# Designing a minibinder for the ribonuclease P protein component

Our target was the ribonuclease P protein component from Saprospiraceae.

Target sequence: MLSLIMVRYTLSKPERLSSLKAIEKLFKEGQSLAKYPVRLVWLEVNEADKQEFPVQVMFSASKKKFSRAVDRNRIKRLMREGYRLHKPELYASLPAGKWYHLSLIYSGTEILDQAAIQKSIIQALERWLKQLVKDQPLTQTGSNP

Starting binder sequence: NEEEFVELVEENGGPWLSFLSKIQIALELGFSEEEIFDAMLDYFLDLIFSQDPDDPDGPDEEERAEVEAELRQIIEEGLQ

Predicted complex (target, then binder):
């Protein structure tokens, strides 16, 4: 029971986007949306490059805007916590048989509080899901079959 | 020199612009391949991972080595 809860709400190594070439491709070819103070960038992964989990995600904060590592680590931790709390609902709602690379970028000039950042993460993810479902009308979430 | 490289990356579209362009610009500015590798590695490890040593989501040695190997391959390709 506890280990299943830990897996469901943790961000494991295979769920982390850390390939430099994949990150470069994500920002060159990906699409974006914003829910201040968070910007979401995503790219659908080709079937030839399929991955163990539906999403590989990274979290970033600009070194130019936040020169102190303590501040960047706090920003990334707050965004990651918001993502982890929503991850089970996200995975349940994503189109079947599709894989994604995702980046959650802090775009604010000040560090907002925990509740505001986590709310924006969840809202960005929900907006992203709506766009994905709209682009794939054969895949519908919330239907009562 | 590390500060100059970070300014170069941020000024030319941040961390997400073409690695080939960044490598070529750094070479023109007189950075050695080793200096480029060290600066890019530090920058991307900070960008991708937590720098808090107590964070369980920070890089382990295998993850760090994978980024290092990929970066070496990218730099080698950029020099061809």
């Amino acid at each position: 029971m506890l280990s299943l809860i830990m897996v469901r709400y943790t961000l494991s190594k295979p769920e982390r986007l850390s390939s430099l070439k994949a990150i470069e491709k994500l920002f060159k070819e990906g699409q974006s949306l914003a829910k201040y103070p968070v910007r979401l960038v995503w790219l659908e992964v080709n079937e030839a490059d399929k991955q163990e989990f539906p999403v590989q995600v990274m979290f970033s904060a600009s070194k130019k805007k936040f020169s102190r590592a303590v501040d960047r680590n706090r920003i990334k931790r707050l965004m990651r916590e918001g993502y982890r709390l929503h991850k089970p609902e996200l995975y349940a709602s994503l189109p079947a048989g599709k894989w994604y690379h995702l980046s959650l970028i802090y775009s604010g000039t000040e560090i907002l509080d925990q509740a505001a950042i986590q709310k924006s993460i969840i809202q960005a993810l929900e907006r992203w899901l709506k766009q994905l479902v709209k682009d794939q009308p054969l895949t519908q979430t919330g239907s009562n079959p | 020199n590390e500060e100059e490289f970070v300014e170069l990356v941020e000024e030319n579209g941040g961390p997400w612009l073409s690695f080939l362009s960044k490598i070529q610009i750094a070479l023109e500015l007189g950075f050695s391949e080793e200096e480029i590798f060290d600066a890019m590695l530090d920058y991307f490890l900070d960008l991708i991972f937590s720098q808090d040593p107590d964070d369980p989501d920070g890089p382990d040695e295998e993850e760090r080595a994978e980024v290092e190997a990929e970066l070496r391959q990218i730099i080698e390709e950029g020099l061809q």

Every structure and effect on binding here was estimated by computation, and none was tested in an experiment.

## Tyrosine in place of Phe49

We began with tyrosine in place of the binder's Phe49, a loop residue that rested against the target's Ser18 and made a backbone hydrogen bond to Lys76.

The change was predicted to improve binding, so it was carried forward. Tyrosine kept the backbone bond but left Ser18. Elsewhere, binder Val9 replaced Trp16 against target Phe27, and binder Leu47 reached target Met58. The added hydroxyl had no clear partner, so the benefit may have come from this resettling.

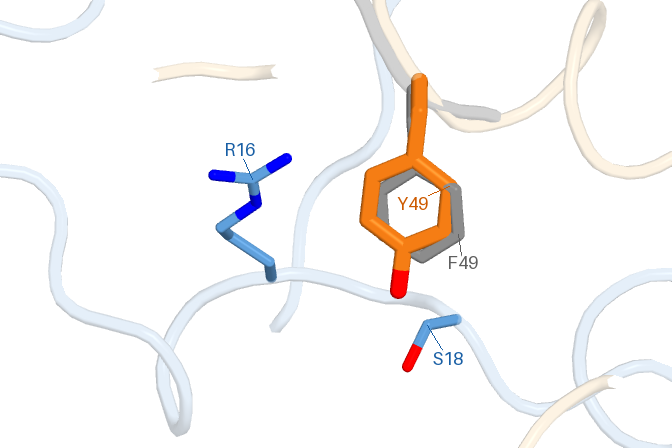
Tyrosine in place of Phe49 near target Arg16 and Ser18, with the old side chain gray, the new one orange and target residues blue. These views use one predicted model apiece and draw its polar contacts as dashes; only those that persist from model to model count as bonds in the text.

## Glutamine in place of Glu70

Next came glutamine in place of Glu70, in the binder's fourth helix. The glutamate lay against target Ser19 and Leu20, hydrogen bonding to Ser19 and to the backbone of Leu20 and Lys21.

The computed call: no real difference, so glutamate stayed. Glutamine bonded to the backbone of target Ser18 and Leu20, although binder Val67 and Leu71 slipped off Leu20. A neutral amide could apparently stand in, suggesting that hydrogen bonding mattered more here than charge.

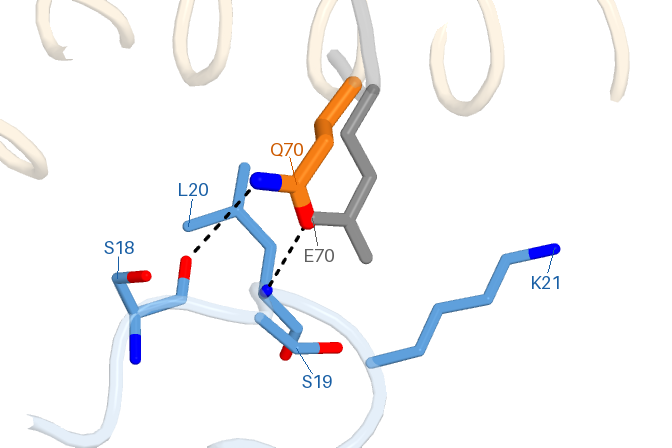
Glutamine in place of Glu70, with target Ser18, Ser19, Leu20 and Lys21.

## Arginine in place of Leu71

One residue along, we had arginine in place of the binder's Leu71, which nestled against target Leu20.

Put simply, this binder was expected to stick far less tightly, and the change was dropped. No reliable bound arrangement emerged, leaving no new contacts to inspect. A long, charged side chain was probably a poor substitute in a greasy patch, especially facing such a basic target.

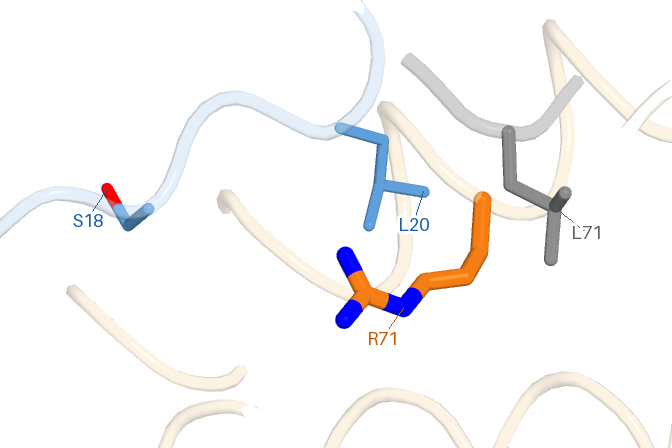
Arginine in place of Leu71, with target Ser18 and Leu20.

## Tyrosine in place of Glu70

This round returned to the binder's hydrogen bonds with target Ser19, Leu20 and Lys21, putting tyrosine in place of Glu70.

Tyrosine weakened predicted binding and was not kept. The ring lay against Leu20 and Lys21, but those hydrogen bonds vanished, the binder shifted, and its Val67 and Ile74 lost touch with Leu20. Together with the glutamine result, this suggested that the site favored a slim polar group able to reach the target's backbone.

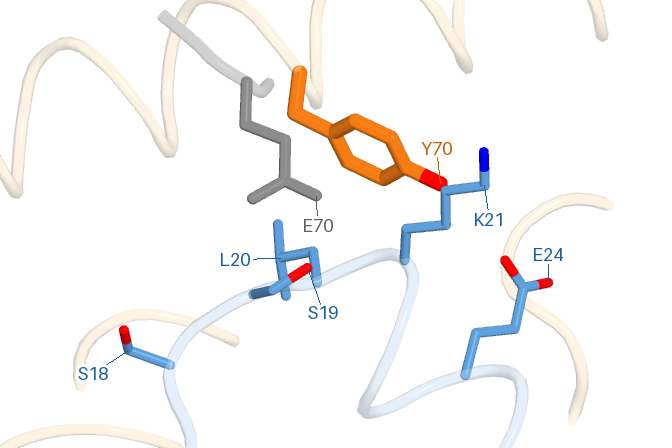
Tyrosine in place of Glu70, with target Ser18, Ser19, Leu20, Lys21 and Glu24.

## Alanine in place of Gly58

Then came alanine in place of Gly58, a binder loop residue with no lasting contact with the target.

The modeled call: better, and this became the best design so far. Alanine made no steady contact either, but the binder repositioned. Its Val6, Glu10 and Pro15 met target Lys63, Lys64 and Phe27 respectively, while its Phe5, Val9 and Glu62 lost their partners. Alanine restricts a backbone more than glycine does, so it may have steadied the loop.

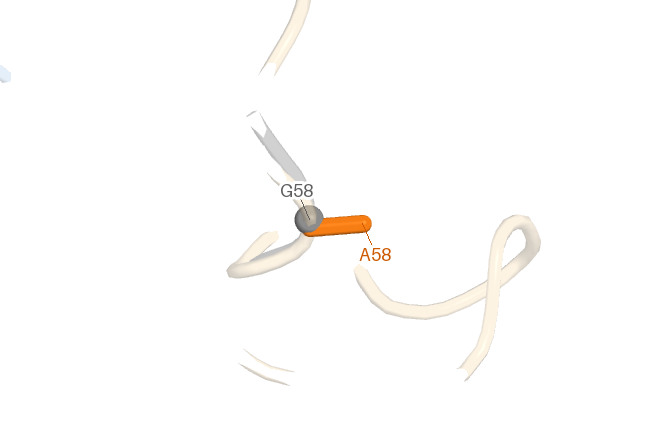
Alanine in place of Gly58, with no target residue near enough to draw.

## Methionine in place of Trp16

Now consider methionine in place of the binder's Trp16, a loop residue whose ring lay across target Phe27, Arg39 and Val41.

In short, the model had this binder sticking less tightly, and tryptophan stayed. Methionine touched only target Ile23, and the neighboring binder Pro15 lost Phe27. A thin, flexible side chain probably could not cover the surface that the broad ring had filled.

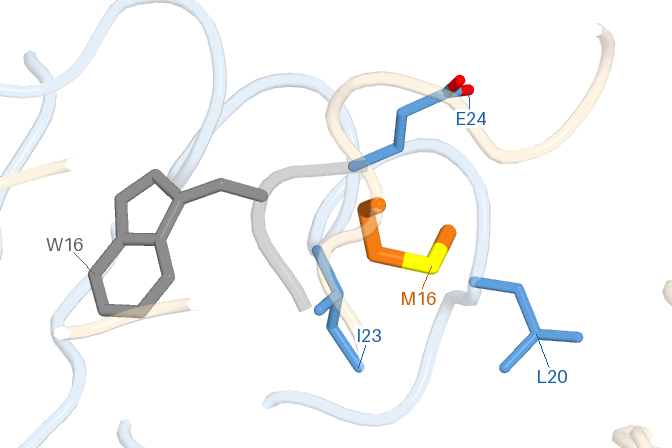
Methionine in place of Trp16, with target Leu20, Ile23 and Glu24, and the old binder overlaid on the new pose.

## Serine in place of Asp60

The next change put serine in place of Asp60, a binder loop residue that formed a salt bridge with target Lys13.

This was predicted to weaken binding, and it was set aside. Serine held no steady contact, and binder Glu11 also lost its salt bridge to target Lys64. The simplest reading was that Lys13 favored a negative partner, which a hydroxyl could not supply.

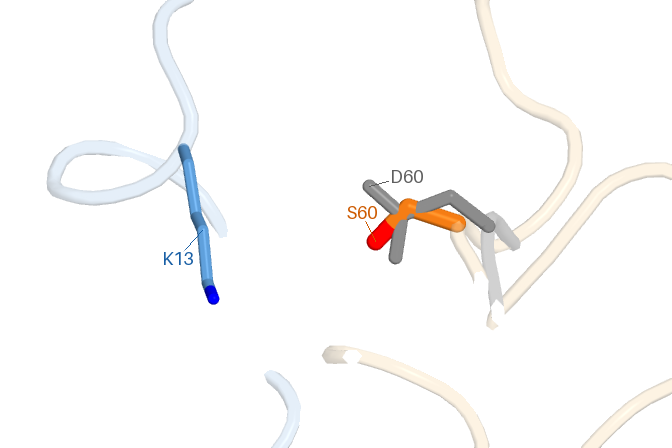
Serine in place of Asp60, with target Lys13.

## Valine in place of Ile74

Back in the binder's fourth helix, we had valine in place of Ile74, which leaned on target Leu20 and Lys21.

The predicted call: far worse, so isoleucine remained. Valine still reached Lys21 but no longer Leu20. It is only one carbon smaller, yet that carbon seemed important for closing the hydrophobic cluster around the target's leucine.

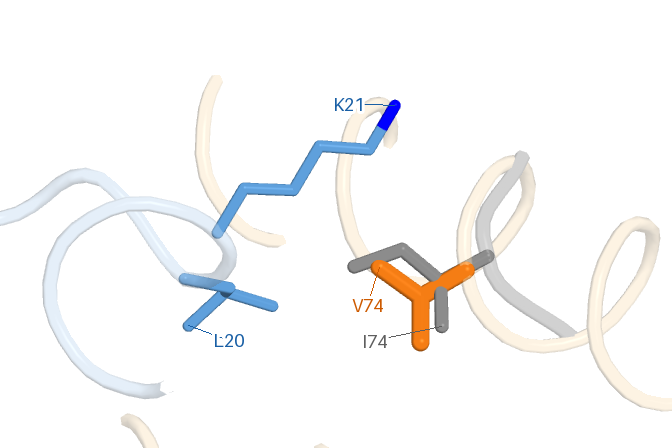
Valine in place of Ile74, with target Leu20 and Lys21.

## Leucine in place of Ile48

In the binder's third helix, a round tried leucine in place of Ile48, which sat against target Ser18 and Ile23.

Put simply, leucine was expected to loosen the binder's grip, and it was discarded. It touched the same residues, so its own contacts did not explain the result. Binder Glu62 gained a salt bridge to target Lys13, while contacts with target Lys63, Lys64 and Arg72 fell away. The different branching may have altered how the helix sat.

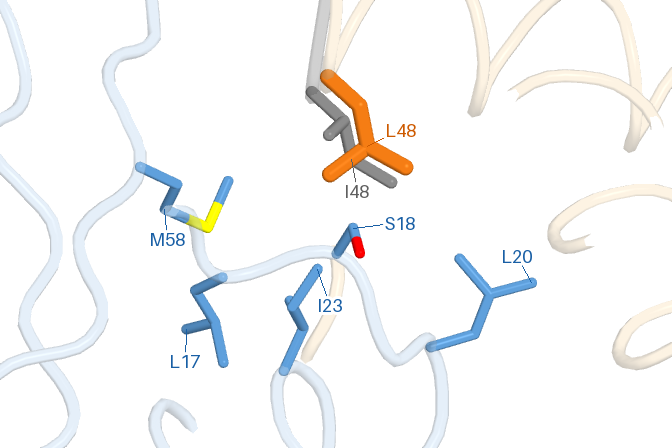
Leucine in place of Ile48, with target Leu17, Ser18, Leu20, Ile23 and Met58.

## Isoleucine in place of Glu2

Near the start of the binder's first helix came isoleucine in place of Glu2, which had no regular partner on the target.

The change weakened computed binding and was left behind. Isoleucine found no partner either, and the same helix lost contacts with target Lys63 and Lys64. Removing a negative charge may have reduced attraction to this basic target, although the contacts could not establish that.

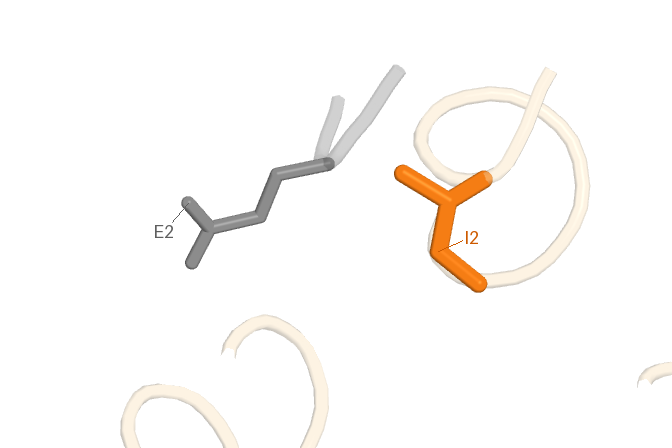
Isoleucine in place of Glu2, with the old binder overlaid on the new pose and no target residue near enough to draw.

## Glutamate in place of Asp46

Next was glutamate in place of Asp46, in the binder's third helix. The aspartate lay against target Arg72, formed a salt bridge with it, and made a backbone hydrogen bond to Lys76.

The model's call: much worse, so aspartate stayed. Glutamate kept both bonds and even added a salt bridge to target Lys63. However, it no longer fitted closely against Arg72, and the binder's first helix lost contacts with Lys63 and Lys64. With charge unchanged, the extra length was the likely problem.

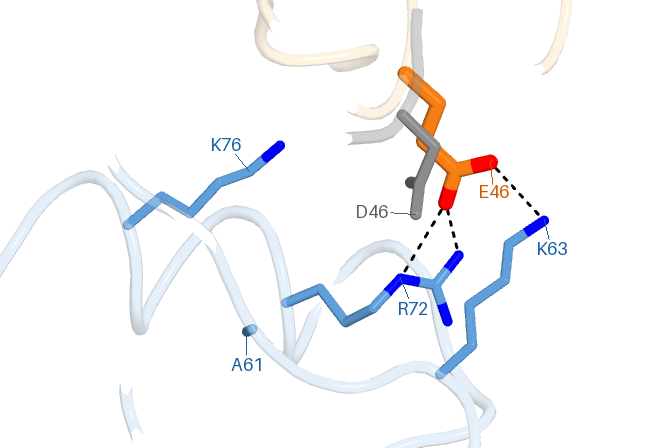
Glutamate in place of Asp46, with target Ala61, Lys63, Arg72 and Lys76.

## Alanine in place of Ser50

We then saw alanine in place of Ser50, a binder loop residue that hydrogen bonded to target Asn73.

Plainly put, this binder was predicted to hold on less tightly, and serine was retained. Alanine only grazed Asn73. Since it is essentially serine without the hydroxyl, the missing hydrogen bond was a plausible cause.

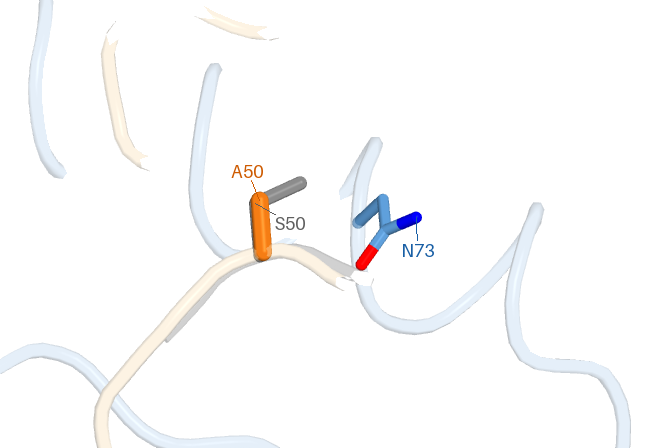
Alanine in place of Ser50, with target Asn73.

## Aspartate in place of Ser50

The same binder position, with its hydrogen bond to target Asn73, then received aspartate in place of Ser50.

Aspartate greatly weakened predicted binding and was rejected. It touched Asn73 without hydrogen bonding and formed a salt bridge to target Arg80, while binder Asp46 lost its close fit against target Arg72. Both replacements thus gave up the bond to Asn73, and aspartate may also have crowded an already acidic loop.

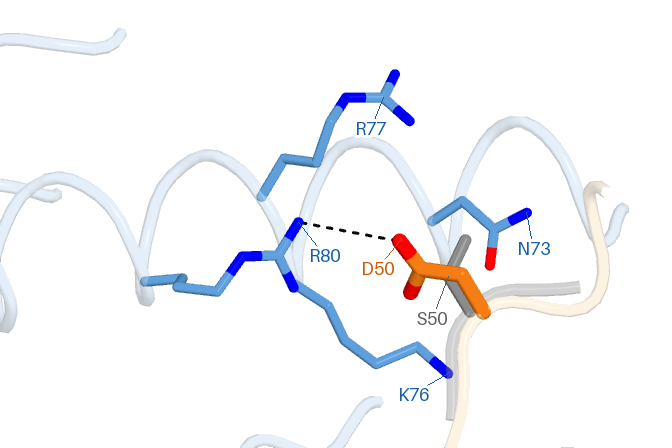
Aspartate in place of Ser50, with target Asn73, Lys76, Arg77 and Arg80.

## Leucine in place of Phe31

Another round put leucine in place of Phe31, a binder loop residue that made no persistent contact with the target.

The computed call: better, making this the best design so far. Leucine also stayed clear of the target. However, binder Phe19 gained contact with target Lys21, and target Arg16 picked up contact with binder Tyr49 and a backbone hydrogen bond with Asp57. The effect was presumably indirect, perhaps through the binder's internal packing.

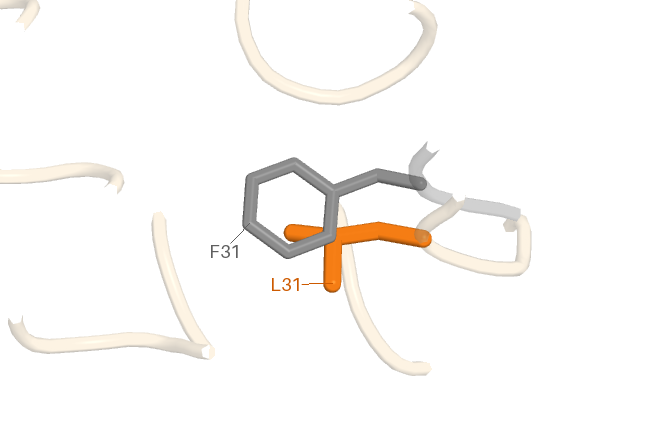
Leucine in place of Phe31, with no target residue near enough to draw.

## Histidine in place of Phe19

In the binder's second helix came histidine in place of Phe19, which touched target Leu20, Lys21 and Glu24 and made a backbone hydrogen bond to Glu24.

Put simply, the binder was expected to stick much as before, so phenylalanine stayed. Histidine gave up Lys21, kept the other contacts and added a hydrogen bond to Leu20's backbone. The more polar ring seemed to make a roughly even trade.

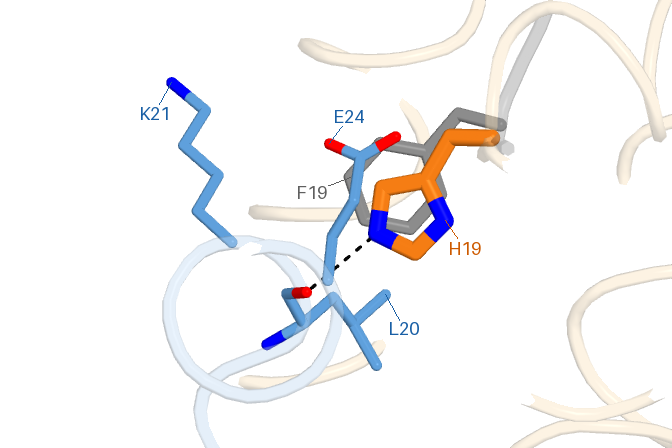
Histidine in place of Phe19, with target Leu20, Lys21 and Glu24.

## Lysine in place of Gln73

Then we had lysine in place of Gln73, a residue of the binder's fourth helix that only brushed target Lys21.

This had essentially no effect on predicted binding and was not adopted. Lysine made no lasting contact. The position was probably peripheral enough for a positive charge to point harmlessly into solvent.

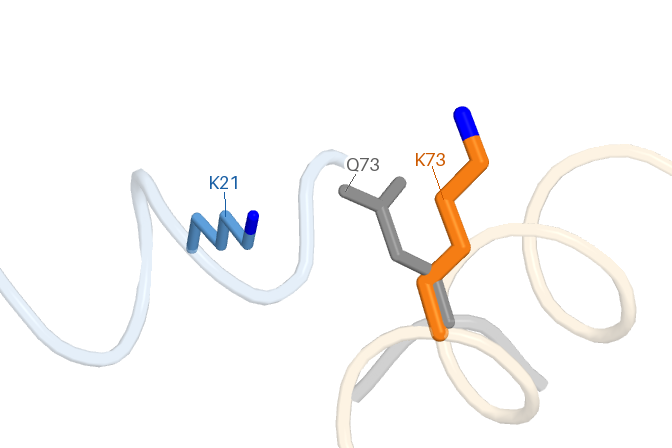
Lysine in place of Gln73, with target Lys21.

## Tryptophan in place of Tyr49

This round tried tryptophan in place of the binder's Tyr49, which by now rested on target Arg16 and still made its backbone hydrogen bond to Lys76.

The modeled call: about the same, so tyrosine remained. Tryptophan kept the bond and traded Arg16 for target Ser18. Phenylalanine had touched Ser18 too, so that contact did not explain the ordering of the rings, but there was apparently room for a larger one.

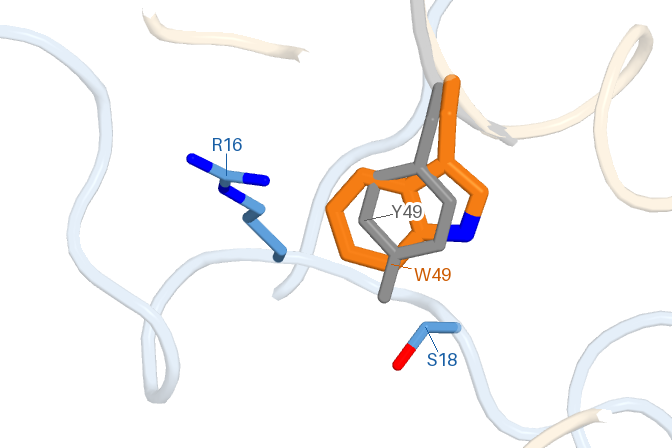
Tryptophan in place of Tyr49, with target Arg16 and Ser18.

## Aspartate in place of Glu10

In the binder's first helix came aspartate in place of Glu10, which lay alongside target Lys64.

In short, the predicted grip was about the same, and glutamate stayed. Aspartate kept the contact and added a hydrogen bond to Lys64's backbone, while binder Tyr49 and Asp57 lost their recent gains at target Arg16. These differences may have canceled out.

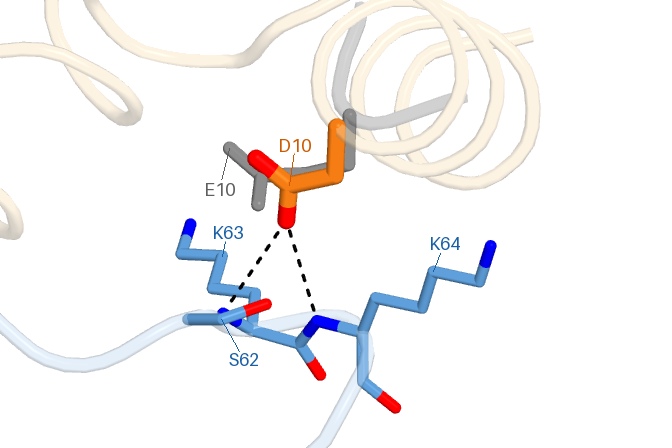
Aspartate in place of Glu10, with target Ser62, Lys63 and Lys64.

## What this target wants from a binder

The best design overall carried tyrosine in place of Phe49, alanine in place of Gly58 and leucine in place of Phe31. It was predicted to bind far better than the starting design, with a confidently modeled interface.

Final binder sequence: NEEEFVELVEENGGPWLSFLSKIQIALELGLSEEEIFDAMLDYFLDLIYSQDPDDPDAPDEEERAEVEAELRQIIEEGLQ

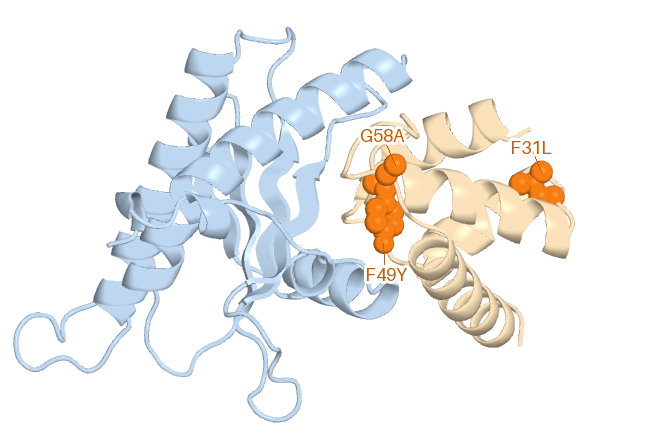
The final complex, with the target pale blue, the binder pale orange and side chains that differ from the start as orange spheres.

The predictions favored a snug hydrophobic cluster around target Leu20, formed by binder Phe19, Phe44, Val67, Leu71 and Ile74. Beside it, they favored isoleucine at binder position 48, a broad ring at 16 over target Phe27 and Val41, and glutamate or glutamine at 70 to hydrogen bond to the target's backbone.

Against the target's basic residues, the models favored well-placed acids: binder Asp46 at Arg72 and Lys76, Asp55 and Asp57 around Arg80, Asp60 at Lys13 and Glu63 at Arg16. They also preferred tyrosine or tryptophan at binder position 49 and serine at 50, although serine's bond to target Asn73 was not a steady feature of the final model. Outside the interface, binder Ala58 and Leu31 appeared to help indirectly.

The predictions argued against shrinking binder Ile74 or Trp16, charging position 71, putting a bulky ring at 70, lengthening Asp46, or removing the acids at 2 and 60. Above all, they favored preserving a close fit over adding a salt bridge at its expense.